Scientist: A proline set in a helix stands out at this site on 8-oxo-dGTP diphosphatase from Bacillota. The target sequence is MLEVSAAILEQDGKILICQRSASKSCGLLWEFPGGKKEPHETIAQSLVRECQEELGITICKPVFFADVILPDKNLHLNFFKTAIQSGCLTRKEHAAFAWISPDEIGQYTFCPSDQQMLATVSLNALFQPYSSCQDKD

The starting nanobody, numbered sequentially rather than by an antibody scheme, is QVQLVESGGGLVRTGGSLRLSCAASGSGVRKNPIKWYRQAPGLQREWIATIGQGNTIGYASSVEGRFTGSRENEETVYLYLNNLEPEDTAVYYCEVLDLLTFENYWGQGTQVTVSS

Backbone model:
Amino acid sequence: MLEVSAAILEQDGKILICQRSASKSCGLLWEFPGGKKEPHETIAQSLVRECQEELGITICKPVFFADVILPDKNLHLNFFKTAIQSGCLTRKEHAAFAWISPDEIGQYTFCPSDQQMLATVSLNALFQPYSSCQDKD
Amino acid sequence: QVQLVESGGGLVRTGGSLRLSCAASGSGVRKNPIKWYRQAPGLQREWIATIGQGNTIGYASSVEGRFTGSRENEETVYLYLNNLEPEDTAVYYCEVLDLLTFENYWGQGTQVTVSS
């Protein structure tokens, strides 16, 4: 099964969502950023790498939050809570970014796997502040 | 039950214009982004535009500036084809993702033929 990581980045009571490029599968739908695990890394290491590659940021230690299994797609998505440790968001692959509050989440249409995760978690848990970030390194 | 219907194709001279429409019905596909593709004889299907909710639209570089998309309502989008050239001759298809079943649906296509 293909292992995929995704980041729930929290900042000041908001979380980051990303709009997929129009040309991609699920184009212009919204997602949590991440990507496929490579053979020689852990799922958490893959998320650190993907956030650097796709967003231009270094993230704090990821903490597992939830997962979604899509057997028909041979896909396992692993969602982690984290925060920006350093760097500034750079749009490299996505059509747009949005920092959203709990009352805004219903304004967006998400990719199927992300929507499935959102349907199974509490909104309070999703927006819980991330407090484990170390200021340096 | 999901149904996708393209219409608006036809024969037009170089420099002419057409309006294509795509209607996607079904509870899992309302409001969803609708993607436009085209397939010329002997070539692979080519993505050309995605029309999302509101004002969000993306275009392939090959049609940007000449083609304009718009959403009429939750089920229907238009693709305005302007300044058409013979290389735009193709069958034009739309595609939508059903968010309840995670399946993609395609229309039957509408033929656009651009003559000199």

How do they meet?

Colleague: The structures and binding effects here are a model's presumably reasonable guesses, not measurements. The target's proline, P112, lies against the binder's CDR3 residues L97, L99 and F102. Binder P33 rests on target strand residues L28 and L29, while binder K35, W47 and T50 meet the target loop from A22 to K24.

Scientist: What does F102D do in CDR3?

Colleague: Predicted binding is essentially unchanged. The phenylalanine lies against target L70 and P112; aspartate keeps P112, gives up L70 and forms a salt bridge with target K73. The trade seems even, and the starting design stays.

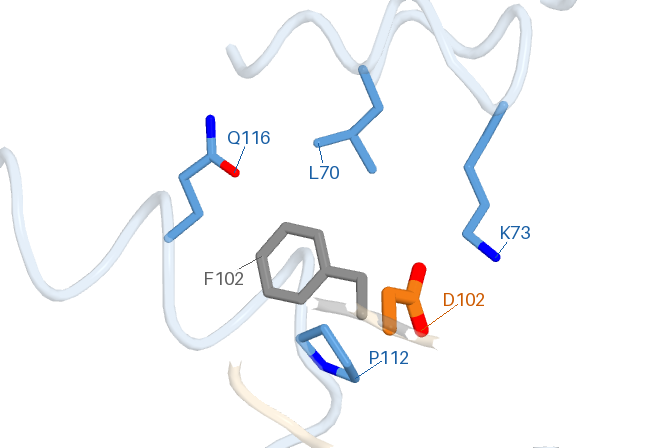
F102D near target L70, K73 and P112, with the old side chain gray, the new one orange and target residues blue. Dashes in these pictures mark polar contacts in a single prediction; only those that persist from model to model count as bonds in the text.

Scientist: How about G52S in CDR2, with L97Y and L99I in CDR3?

Colleague: That mutant is predicted to impair binding. Originally, G52 grazes target L28 and both leucines touch P112. The mutant has no reliable pose, so its contacts cannot single out a cause.

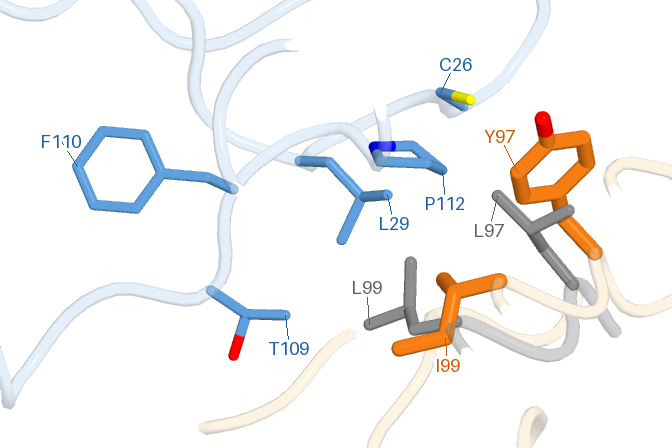
L97Y and L99I near target L29, F110 and P112.

Scientist: And G54F and T56E in CDR2, together with F102D?

Colleague: The modelled interaction gets much stronger, making this the best design so far. F54 brushes target Q107, where glycine had no lasting contact. E56 keeps the threonine's contact with target L28 and adds a hydrogen bond to Q19, a good partner for a carboxylate. D102 again pairs with target K73, and binder Q53 gains a hydrogen bond to target T109. Since F102D alone is neutral, the CDR2 mutations probably matter, but their shares cannot be separated.

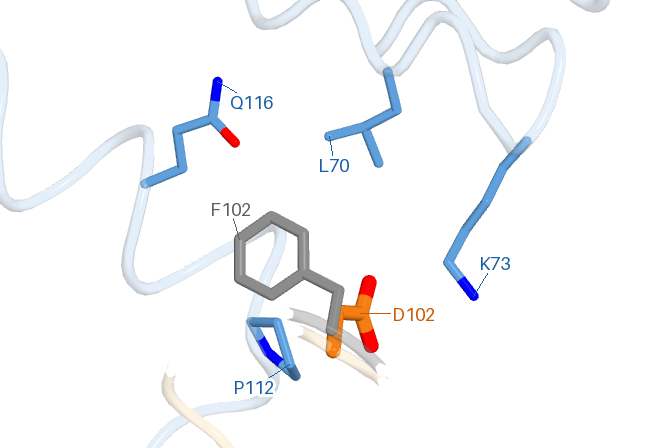
F102D near target L70, K73 and P112.

Scientist: What happens with L99Y?

Colleague: It is strongly disfavored by the calculation. The binder's leucine sits against target P112, whereas tyrosine leaves no dependable pose. Its larger, rigid ring may not fit there.

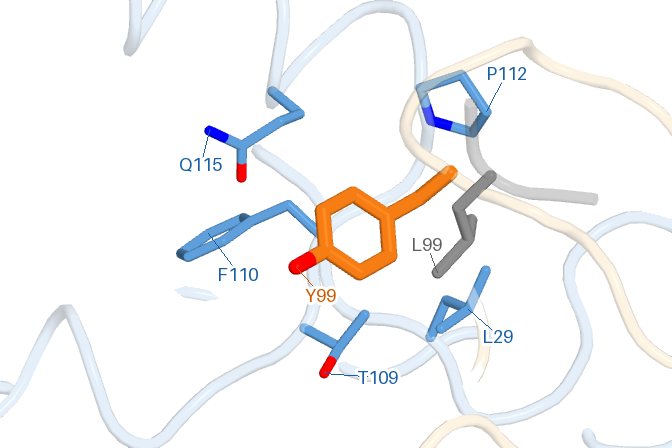
L99Y near target L29, F110 and P112.

Scientist: What about N55G in CDR2?

Colleague: Predicted binding is improved, and the mutation is carried forward. Neither residue holds a contact with the target, but binder Q53 now lies against target Y108 and hydrogen-bonds to the backbones of Q107 and T109. Meanwhile, binder K35 loses a bond to the target's S23 backbone, and binder E56 slips off L28. Glycine's flexibility may let the loop settle differently.

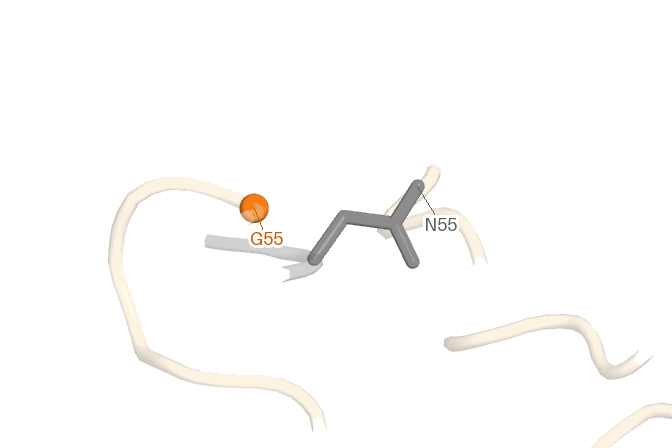
N55G, with no target residue close enough to be drawn.

Scientist: And G52Y, in the same loop?

Colleague: This is predicted to diminish binding sharply. Glycine just reaches target L28, and the mutant cannot be placed reliably. There is probably too little room for a ring.

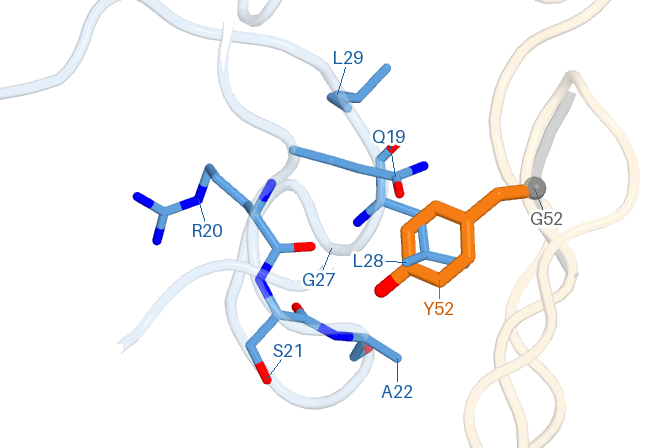
G52Y laid onto the earlier design's pose, near target Q19, A22 and L28.

Scientist: What does N32S do in CDR1?

Colleague: It is predicted to boost binding, and joins the best design so far. Asparagine skims target T109, while the smaller serine has no persistent contact. Binder L99 gains contact with target L29, though binder Q53 loses its recent contacts with Q107, Y108 and the T109 backbone. A small shift toward nonpolar packing could explain the gain.

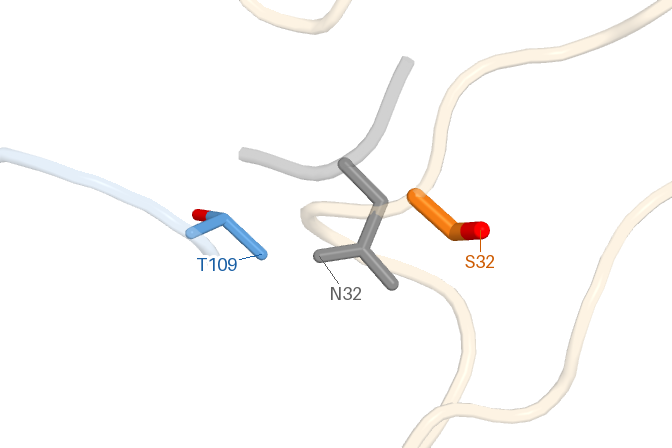
N32S near target T109.

Scientist: Suppose K31T, G58N and L97T come together, one in each CDR?

Colleague: The modelled interaction gets much weaker. Beforehand, K31 lies against target T109, G58 grazes A22 and L28, and L97 touches P112. With no trustworthy pose afterward, no single mutation can be blamed.

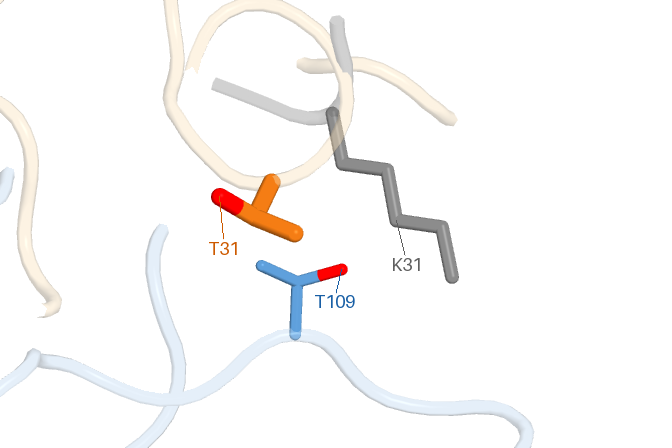
K31T laid onto the earlier design's pose, near target T109.

Scientist: How does I57T fare in CDR2?

Colleague: Predicted binding is about the same, so isoleucine stays. Both side chains only brush target L28, which suggests that this position contributes little.

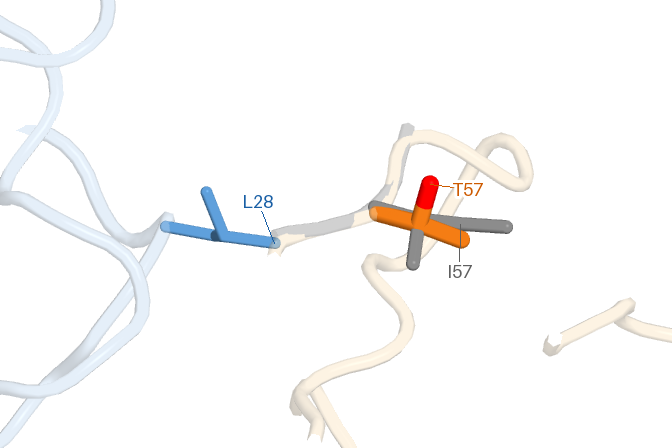
I57T near target L28.

Scientist: And L97Y by itself?

Colleague: Predicted binding is greatly reduced. Tyrosine still touches target P112, as leucine does, but binder L99 leaves L29 and P112 for T109. The bulkier ring appears to displace its neighbor from a nonpolar patch.

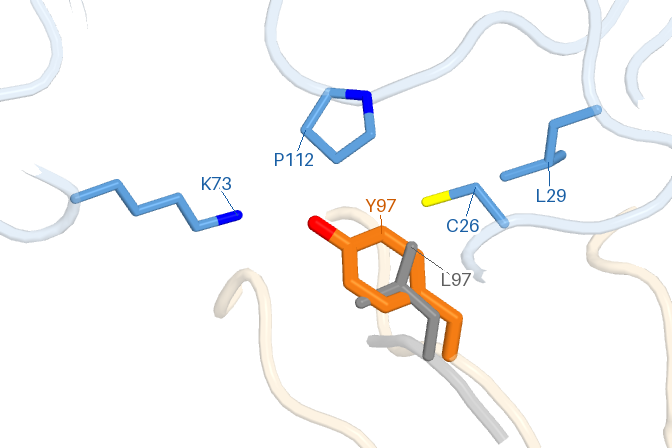
L97Y near target L29, K73 and P112.

Scientist: What about S32N and E56S, with N104D in CDR3?

Colleague: The calculation strongly disfavors that mutant. At position 56, glutamate bonds to target Q19 and is back against L28; the shorter serine keeps only L28. Binder L99 also loses target L29, the contact that arrived with N32S. Positions 32 and 104 have no lasting contact before or after. Either loss could matter, but the mutations' effects are entangled.

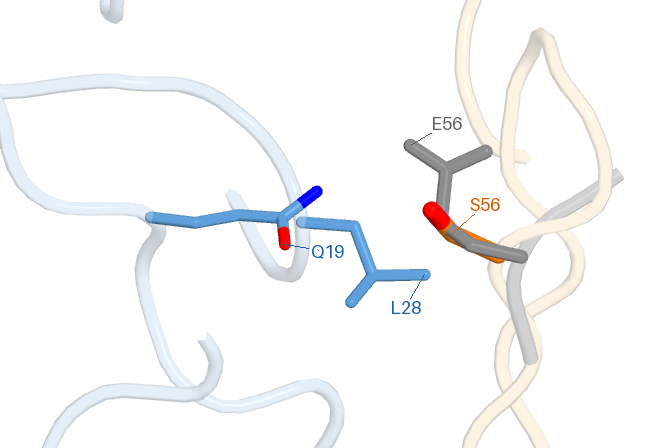
E56S near target Q19 and L28.

Scientist: What does G58R do in CDR2?

Colleague: It is predicted to impair binding. Glycine lightly touches target A22 and L28, while arginine presses on A22 alone. A long, charged side chain may suit this nonpolar spot poorly, though the contacts do not settle that.

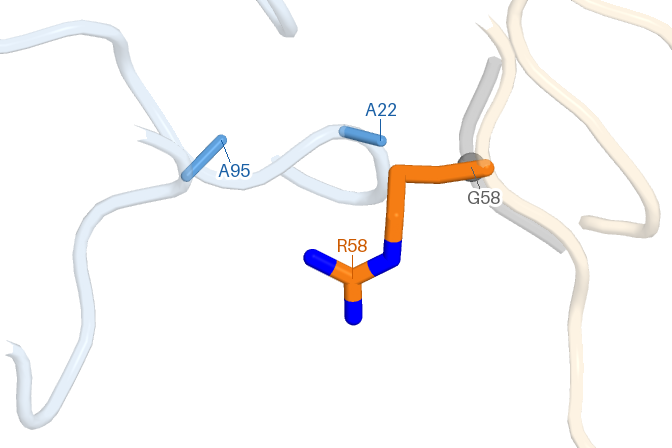
G58R near target A22 and A95.

Scientist: And F54L in CDR2, with L99D and D102Q in CDR3?

Colleague: Predicted binding is reduced by a wide margin. In the best design so far, F54 brushes target Q107, L99 covers L29 and P112, and D102 touches P112. The mutant has no credible pose. Burying aspartate against leucine and proline would be costly, but that mutation is not isolated.

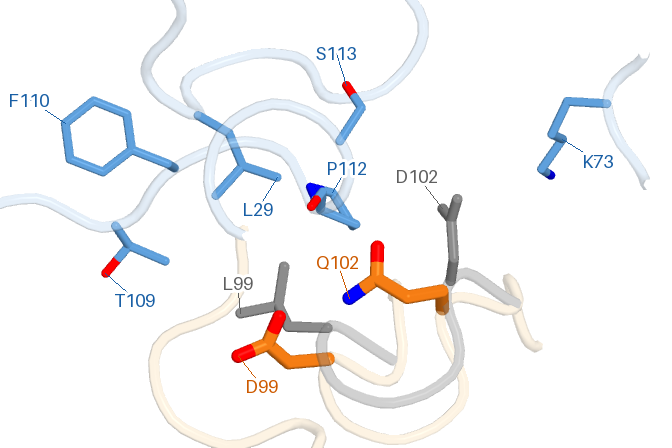
D102Q and L99D laid onto the earlier design's pose, near target L29, K73 and P112.

Scientist: How about T50V in CDR2?

Colleague: The modelled interaction gets far weaker. Valine has nearly threonine's shape and still lies against target A22 and L28, but it lacks the hydroxyl, and the hydrogen bond to the A22 backbone disappears. That points to the bond as an important anchor.

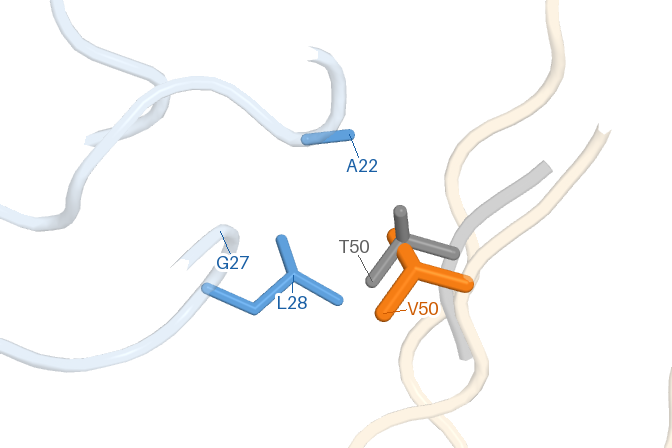
T50V near target A22, G27 and L28.

Scientist: What happens with L100A in CDR3?

Colleague: The calculation shows no real change, and leucine is kept. Neither side chain stays in contact with the target, so shortening it apparently costs little.

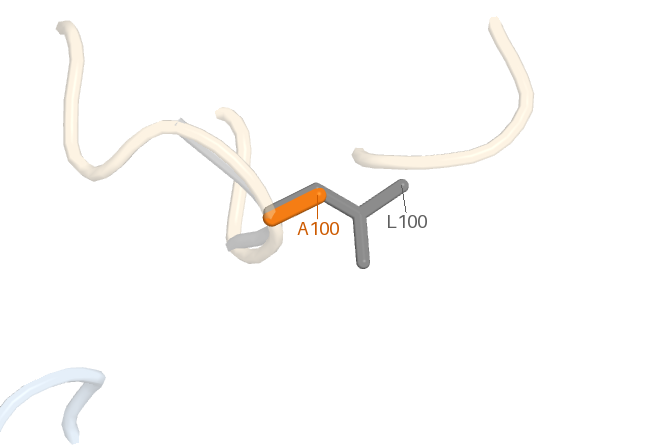
L100A, with no target residue close enough to be drawn.

Scientist: And K31I in CDR1, with L97F and D102K in CDR3?

Colleague: Together they are predicted to diminish binding greatly. Isoleucine only grazes target T109, where lysine lay against it. F97 keeps target P112, but K102 loses it, and binder P33 comes off target L28. Another ring at 97 and a positive charge near target K73 are both plausible causes.

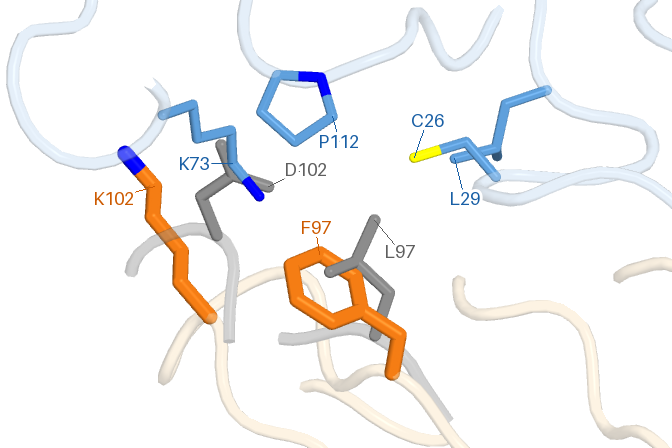
L97F and D102K near target L29, K73 and P112.

Scientist: Which design comes out best overall?

Colleague: The one carrying N32S, G54F, N55G, T56E and F102D. Its predicted binding is much improved over the start, and its interface is modelled with confidence. Its sequence is QVQLVESGGGLVRTGGSLRLSCAASGSGVRKSPIKWYRQAPGLQREWIATIGQFGEIGYASSVEGRFTGSRENEETVYLYLNNLEPEDTAVYYCEVLDLLTDENYWGQGTQVTVSS

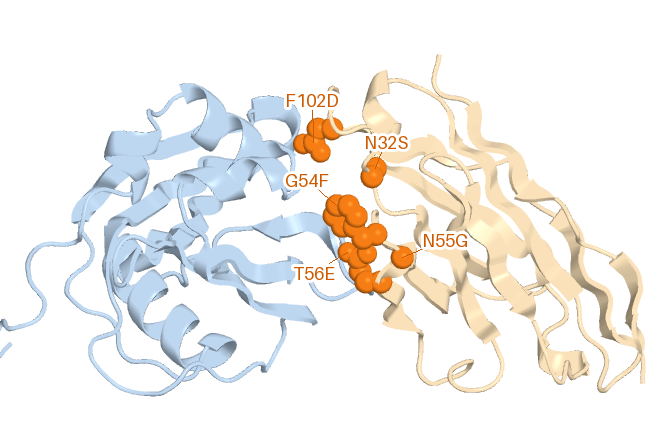
The final complex, with the target pale blue, the binder pale orange and side chains that differ from the start as orange spheres.

Scientist: So what does this target want from a binder?

Colleague: The predictions favor nonpolar cover for target L28, L29 and P112, supplied by binder P33, L97 and L99, with binder W47 against A22 and S23. Around that, they favor polar partners, most clearly the hydroxyl of binder T50 for the target's A22 backbone. Binder K35 bonds to the K24 backbone, Q53 to T109 and E56 to Q19, while K31 rests on T109, though none of these is tested alone.

Serine at binder position 32 and glycine at 55 are favored, apparently indirectly. Position 102 accepts phenylalanine or aspartate, although the salt bridge does not persist in the final model, and 57 and 100 tolerate the smaller residues tried. The predictions argue against tyrosine at 97 or 99, bulky replacements for the glycines at 52 and 58, and losing the hydroxyl at 50.